# Side-chain replacements in a minibinder for heptosyltransferase II

The target was lipopolysaccharide heptosyltransferase II from Nitrospinaceae, an enzyme of a family that builds the inner core of bacterial lipopolysaccharide. Its site combined a largely hydrophobic face along the N-terminal helix with a more polar region of loops bearing arginines. All structures and binding effects described here were computed rather than measured.

Target sequence: MAELARKIERIAKHALWAIIGFFFGKKKSPPLPINFTSASSVLVIRTDRLGDVVLSTPVYESIKKSFPHLRVSVIVNRSNTPILTDNPNVDEIIPFDPKNLGTIIKQLRCNRFDIAFTLNKKFSVIASFLALISKAQYKIGYAHDETTWLYDIRLPIDNQHRHESLNNLELLNYAGLTKISKSPRLYFNEAEEKKITTILNALRKYPERPLILIKPGTRIEKWGWKVENFQVVAEKLSSSKKGEVLFICGPGEEPLIDRINKQANTTIDRLPVLSIKELALAIKKSDLLFCNHTGIMHFASAVETPVAVIFKHGETARWGPTNTPHIILEEKNSDSLSPEIVLDQINQLLTNTPSRKTI

Starting design, a 77-residue minibinder: DDDDDDDDDYDDDYDDYYNNGYYYYDHNPELLFRVALALQKIFIEEFGDEDDDEFKRAMKMFKILEKIFLFLIKIKK

In silico complex, binder last:
């Protein structure tokens, strides 16, 4: 029943877009190449997951470095807007919210965007809809069969497994922009800095030691390393005085952390449940992040914090950390990755990485 | 192994909690239904012509698709 419903949904989305394309595809494309010097405004559509928004941040910097006069507006899901706050390369954040669809339609249709980039690599009805209603003179996206009529510049979908951030930049290259920046980046204000510094000062018992943040939890349990293994690594790092360990506790993960500490010979303290931007700042103020392959792992790349990451699922070439010292620890086919191996690799990373002992 | 329609290639549990919603909006049948209605309205504004057989056929197909999305909403509940 669920598989049948997904097939029906897919067919309905294709049919909807095919009808739209039959009529809208008859319109003439604007002349190429794009004259960026005469353009004023750019829309970037990034309605996707938290990690995808983090990985898109080089796009905004690259546009601004190429053409500083362009006003850059970015559409993201409302919950992801904090990732882009305080970013000097983003002039406007447009929160996408299903409850405000009518307001968003009016806003996009009334705006005078010259250029729209759709960063979604897979066909997305929602992203395609936003591109269409933006009325941008030039629309750039991936070469899907469903959207051949929609985009004026289309990046081929190839089988090379590039890092996802490079896919975003290649869209810019196809539009005629020079690749300028490859590094994801987040920006923070003074209030956030003071709040996280206060929280860390209250929690830290050994501020002279490296701060190690460990996130054992996952949404999809089978894609995470065993919690007992995280417990062993956390205990050994703490007892050996290699660092001071704090657990990252995601929303609703308090029982998980409590269970770990009940089974341990020592109690490992945890951060309070932080907002997504506050968590990114806590990671920035740490010396190492140890986690599963989740969206928050990309915060380490964006704030240049060394990271050790467990990959039980997903392509390491496409989704691995960048822009920071790191180790990738694969366990895709068995429970073959022991805490001892992981601990040794983390200790090597700590030894090889300059300390970031400032709070 | 892509981030749009298939199984997630990474877990994003922090995002799910703070989203107060579903970050995979392309799988939200209520949103798809509302988008389909919006597209139909825009289509009528741009191409409306009651003497055009292609326009009339498209309107019939939009009505079928609306029923399909409503059916998908009911199944998800």

Binder helices 2 and 3 lay against target L16, I19, I20, F23 and F129, while helix 1 and the acidic N-terminal loop reached toward target R49, R219 and P251. Each round made replacements in the binder and compared the result with the baseline, the best design up to that point.

## Round 1: D13I and Y14Q

Upon D13I and Y14Q, the complex was predicted to form about as readily. In binder helix 1, I13 gave up the aspartate's hydrogen bond to the target R219 backbone, but also removed a negative charge near target E253. Q14 only grazed target L50, whereas the tyrosine had packed against P251, I276, L279 and I296. Relief of repulsion may have offset the lost packing.

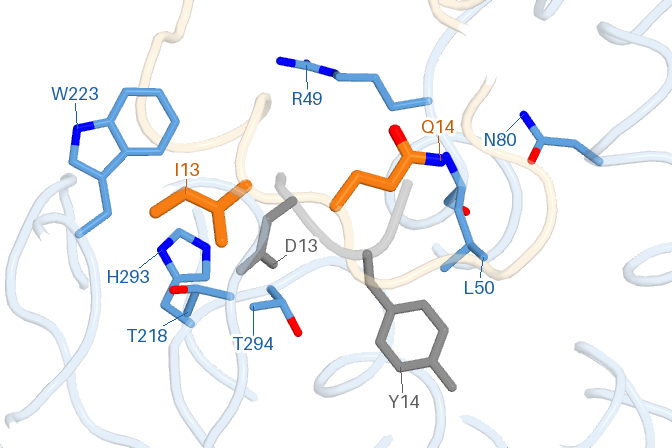
D13I and Y14Q near target L50, T218 and W223, with the old binder overlaid on the new pose, old side chains in gray, new ones in orange and target residues in blue. In every panel, a dashed line is a polar contact in that particular model; the text follows the consensus of the predictions, so the two can differ.

## Round 2: R34Y and E54D

Given R34Y and E54D, expected binding was essentially unaltered. In binder helix 2, Y34 lost the arginine's hydrogen bond to the target P98 backbone and just brushed L101, suggesting that the bond was dispensable. In helix 3, the shorter D54 still reached target F22 and F23.

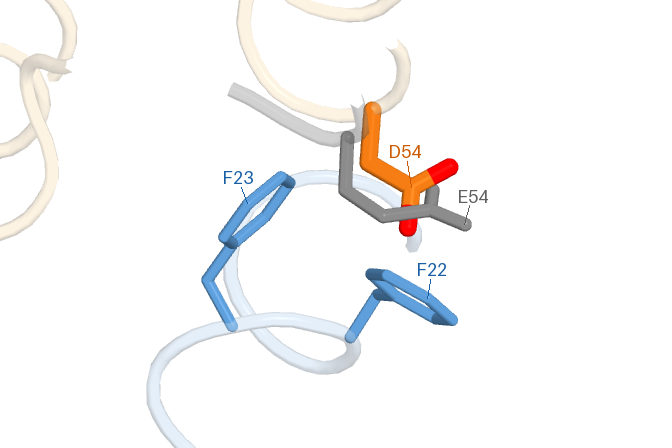
E54D beside target F22 and F23.

## Round 3: Y24Q, R34P and E46Q

The variant with Y24Q, R34P and E46Q was predicted to bind worse than the baseline. Binder loop position 24 had no steady contact either way, and Q46 lay against target F24 as the glutamate had. P34 lost the bond to target P98, but so had the tolerated Y34. A likelier cause was strain in helix 2, since proline cannot donate a backbone hydrogen bond.

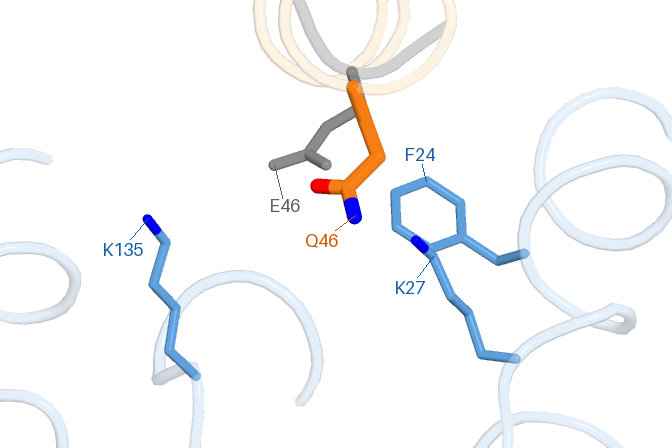
E46Q with target F24, K27 and K135.

## Round 4: Y22Q and F43I

With Y22Q and F43I applied, predicted binding went up. Binder loop position 22 made no steady contact before or after. In helix 2, F43 had packed against target F23 alone, whereas I43 met I20, F23 and F24, and neighboring binder I42 also reached F24. The branched side chain plausibly fitted this hydrophobic patch better, although it was not tested alone. Both replacements entered the baseline.

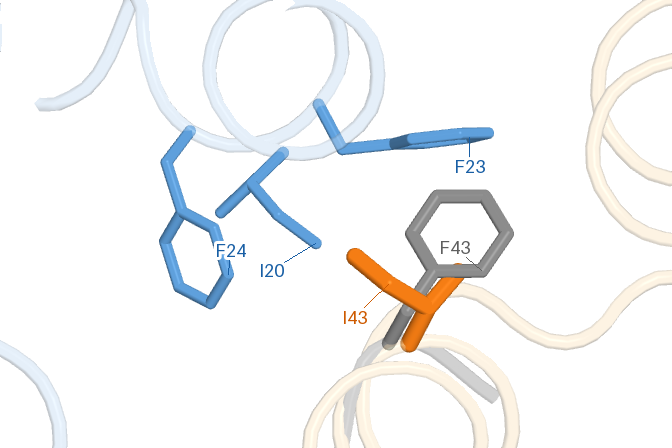
F43I among target I20, F23 and F24.

## Round 5: D7E and D13I

Upon D7E and D13I, the modelled complex formed about as readily. Binder loop position 7 exchanged a glancing contact with target K122 for one with G314. Position 13, which lay against target T294 in this baseline, moved to G250 and E253. Isoleucine again brought no evident advantage there, and the baseline stood.

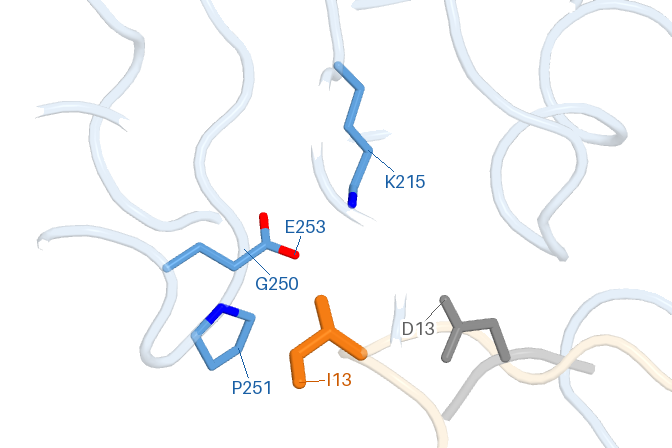
D13I near target G250, P251 and E253, with the old binder overlaid on the new pose.

## Round 6: D3S, Y17F and Y18W

Given D3S, Y17F and Y18W, the model expected little change in binding. Binder position 3 remained free of steady contact. In helix 1, F17 left target P251, and W18 lost the tyrosine's packing on S275 and I276 and its hydrogen bond to the L274 backbone. These losses cost little, suggesting that the contacts were not essential.

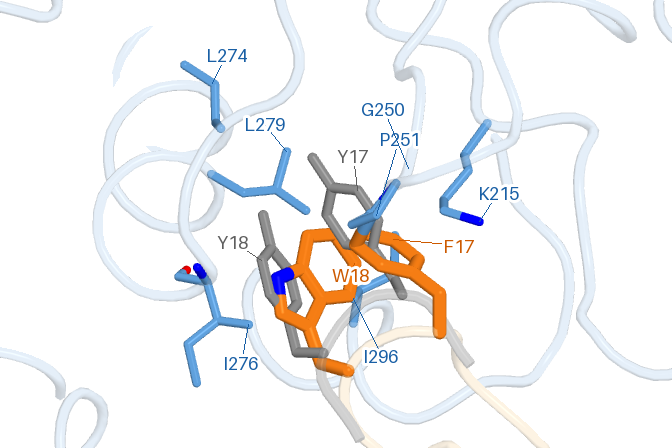
Y17F and Y18W with target P251, L274 and I276.

## Round 7: D11E, Y17W and L39A

The variant with D11E, Y17W and L39A was judged better in predicted binding. Binder E11 skimmed target R219 and W223 much as the aspartate had, and binder W17 kept the contact with target P251, a proline well suited to stacking against an aromatic ring. In helix 2, A39 retained target I20 and F129 but no longer reached target L16 or W17. Elsewhere, binder F55 gained target F23, and binder Y24 gained target N77.

The smaller residue may have let the helices settle more closely, but no replacement could be credited alone. All three were carried forward.

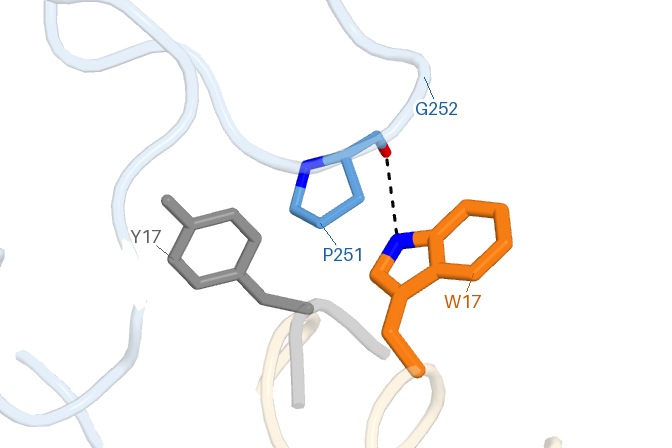
Y17W beside target P251 and G252, with the old binder overlaid on the new pose.

## Round 8: D9A and D15N

With D9A and D15N applied, predicted binding stayed about level. Binder loop position 9 had no steady contact in either form. In helix 1, N15 lost the aspartate's packing on target R49 and L50 and its hydrogen bond to the L50 backbone. The pose shifted, and a new salt bridge from binder D12 to target R219 may have compensated.

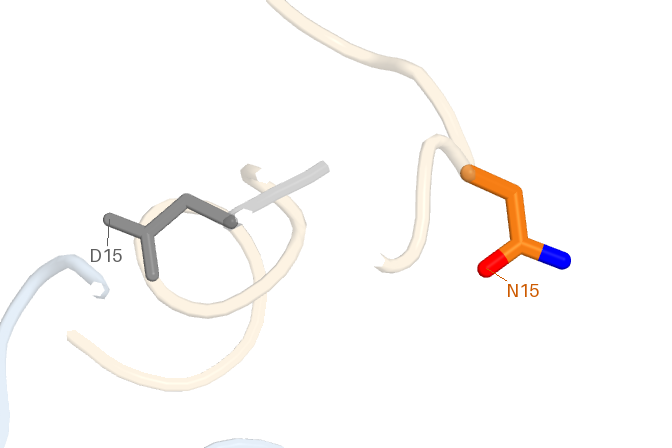
D15N, with the old binder overlaid on the new pose and no target residue near enough to draw.

## Round 9: P29K, E54D and A58V

Upon P29K, E54D and A58V, the complex was predicted to form less readily. Binder K29, in helix 2, gained a salt bridge to target E9. In helix 3, D54 left target F22, while V58 extended the alanine's contact with F23 to I19 and F22. The pose shifted, and binder Y14 lost target L279 and I296. Since E54D had been tolerated earlier, crowding at position 58 was one possible cause. The baseline was retained.

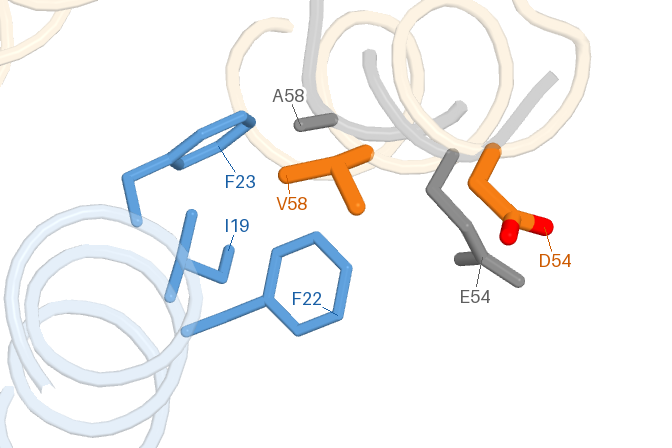
E54D and A58V with target I19, F22 and F23.

## Round 10: Y25E, E46Q and F69S

Given Y25E, E46Q and F69S, expected binding was roughly unaltered. In a shifted pose, binder loop residue E25 left target R49 and hydrogen-bonded to S124 and the V125 backbone, taking over a role of binder D26. Q46 traded a salt bridge with target R109 for packing on F24, and S69 lost the phenylalanine's contacts with target A12 and L16. The new polar bonds may have balanced these losses.

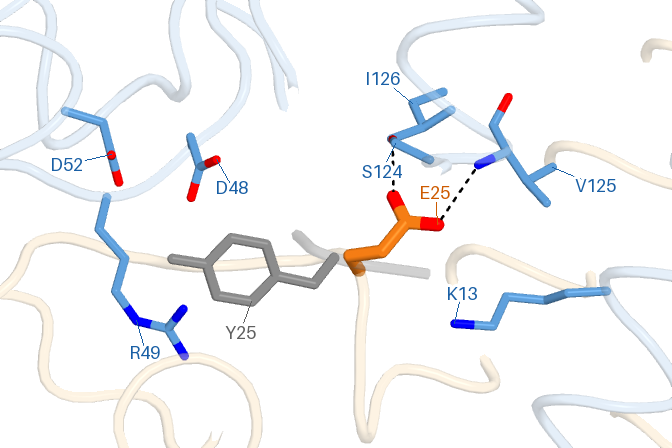
Y25E with target K13, R49, S124 and V125.

## Round 11: D3T, D7A and D8V

The variant with D3T, D7A and D8V was judged about equivalent in predicted binding. These binder loop aspartates had made faint contacts at most. T3 and A7 made no steady ones, and V8 only brushed target K122. Although the pose shifted, the charge on this stretch appeared to matter little.

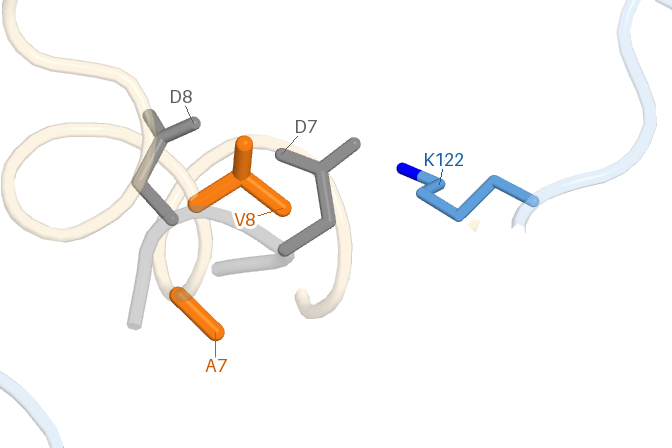
D7A and D8V with target K122, and the old binder overlaid on the new pose.

## Round 12: D8W, Y10K and Y18L

With D8W, Y10K and Y18L applied, predicted binding stayed roughly flat. In the binder loop, W8 merely grazed target K122, and K10 lost a faint contact with R49. In helix 1, L18 let go of target S275 but kept I276, a natural partner for an aliphatic side chain.

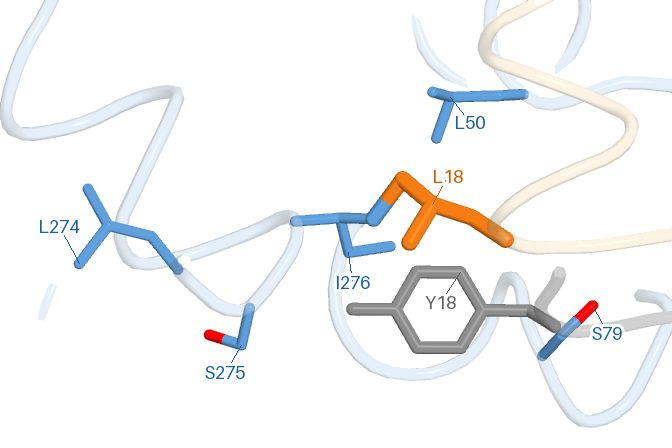
Y18L with target S275 and I276.

## Round 13: D8R, A58K and F69L

Upon D8R, A58K and F69L, the modelled complex formed less readily. Binder R8 had no steady contact. In helix 3, K58 lay against target F22 and F23, and L69 lost target L16 and barely reached A12. Serine at 69 and other residues at 8 had been tolerated, so suspicion fell on position 58, where a long, charged side chain now met a hydrophobic surface. The baseline stood.

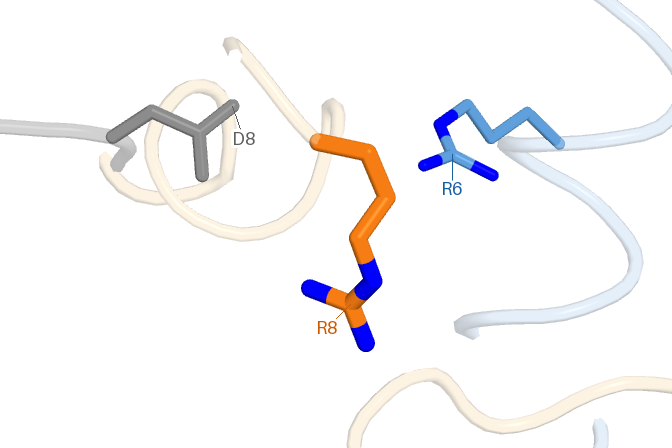
D8R with target R6, and the old binder overlaid on the new pose.

## Round 14: D12L, V35F and L65K

Given D12L, V35F and L65K, the model expected greatly diminished binding. Binder loop position 12 remained marginal. In helix 2, V35 had packed on target F129, whereas F35 also pressed against L16, I20, L101, V125 and I126, and the pose shifted. In helix 3, K65 kept the leucine's neighbors, target A12, A15 and L16, none of which could pair with its charge. Overpacking, burial of that charge, or both may have been responsible, and the variant was dropped.

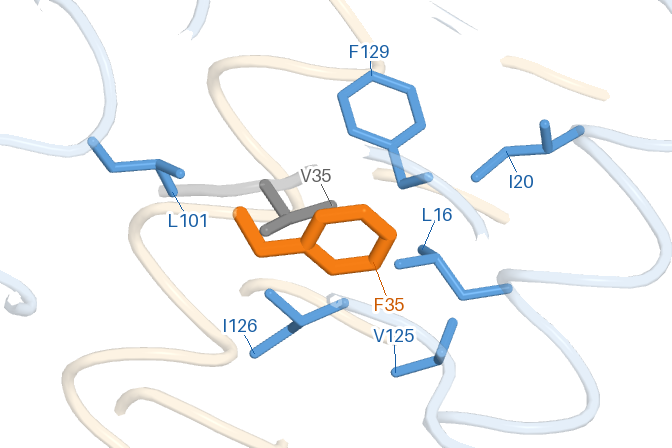
V35F among target L16, I20, L101, V125, I126 and F129.

## Round 15: Y10E, D13A and Y18I

The variant with Y10E, D13A and Y18I was predicted to bind about as well as the baseline. Binder E10 grazed target W223 instead of R49, A13 gained a hydrogen bond to target R219 through its own backbone, and I18 held target I276 only loosely. In the shifted pose, binder N20 and Q22 made new hydrogen bonds, possibly offsetting the looser packing of helix 1.

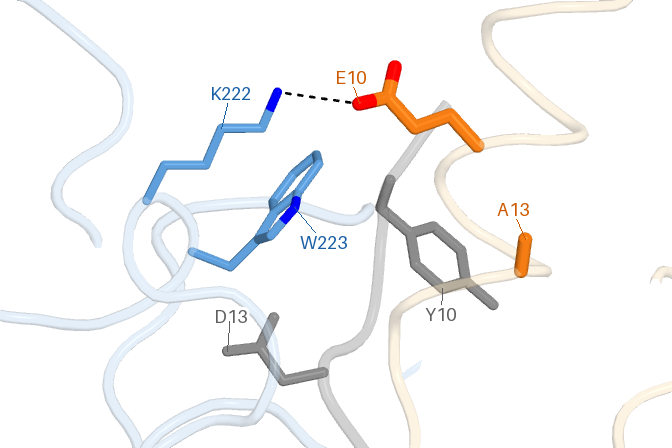
Y10E and D13A with target K222 and W223, and the old binder overlaid on the new pose.

## Round 16: A36I and F47L

With A36I and F47L applied, predicted binding went down. In binder helix 2, I36 met target L16 as the alanine had, while L47 kept target F23 but lost F24. Binder L32 and R34 also lost target E9 and P98, respectively. Reduced aromatic packing or added bulk at 36 could have explained the decline, and neither replacement was kept.

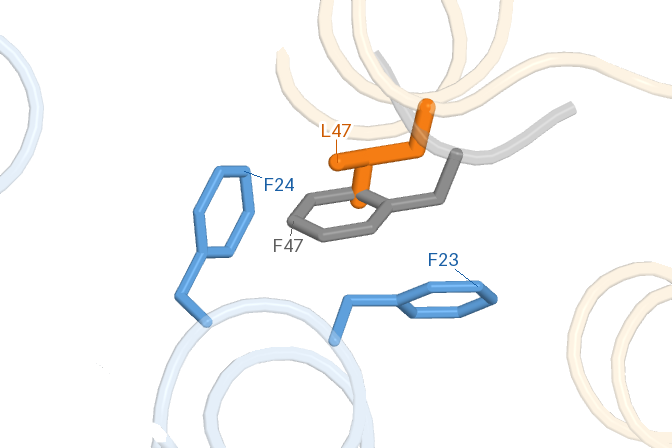
F47L beside target F23 and F24.

## Round 17: D13E, A36V and F69Y

Upon D13E, A36V and F69Y, the complex was predicted to form about as readily. Binder position 13 still had no steady contact, and V36 stayed on target L16. In a shifted pose, Y69 kept target A12, left L16 and hydrogen-bonded to the K13 backbone. The losses at binder L32 and R34 recurred, so they alone were unlikely to explain the preceding decline.

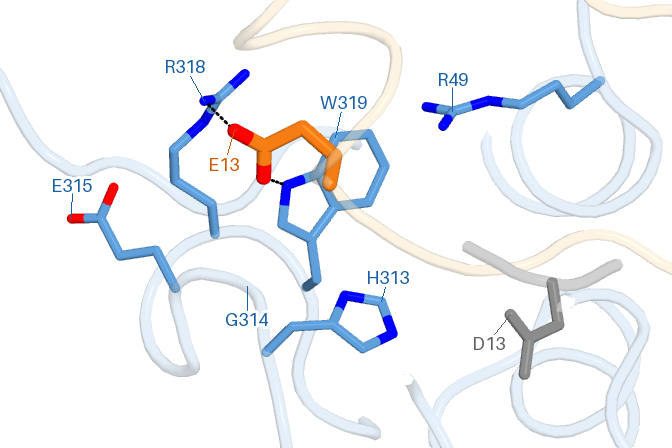
D13E with target R49, H313, R318 and W319, and the old binder overlaid on the new pose.

## What the predictions favored

The best design was the round 7 baseline, carrying D11E, Y17W, Y22Q, L39A and F43I. It was predicted to bind better than the starting design, with a confidently modelled interface.

Final design: DDDDDDDDDYEDDYDDWYNNGQYYYDHNPELLFRVALAAQKIIIEEFGDEDDDEFKRAMKMFKILEKIFLFLIKIKK

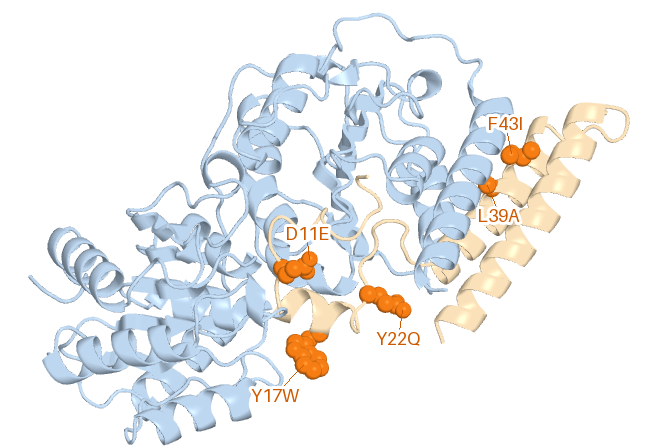
The final complex, with the target in pale blue, the binder in pale orange and side chains that differ from the start as orange spheres.

The predictions favored a close hydrophobic fit between binder helices 2 and 3 and the target surface formed by A12, L16, I19, I20, F23, F24 and F129. The preferred binder had compact residues at 35, 36, 39 and 58, isoleucine at 43, phenylalanine at 47, and further nonpolar packing from L31, L32, F62 and L65. Binder D26 supplied hydrogen bonds around target S124, and binder W17 lay against target P251, although helix 1 and the N-terminal loop tolerated many replacements.

Variants predicted to bind worse included those with proline at binder position 34, phenylalanine at 35, larger residues at 58, leucine at 47 or lysine at 65, though each came with other replacements. On that evidence, the predictions favored keeping helix 2 intact and avoiding excess bulk or unpaired charge against the target's hydrophobic face.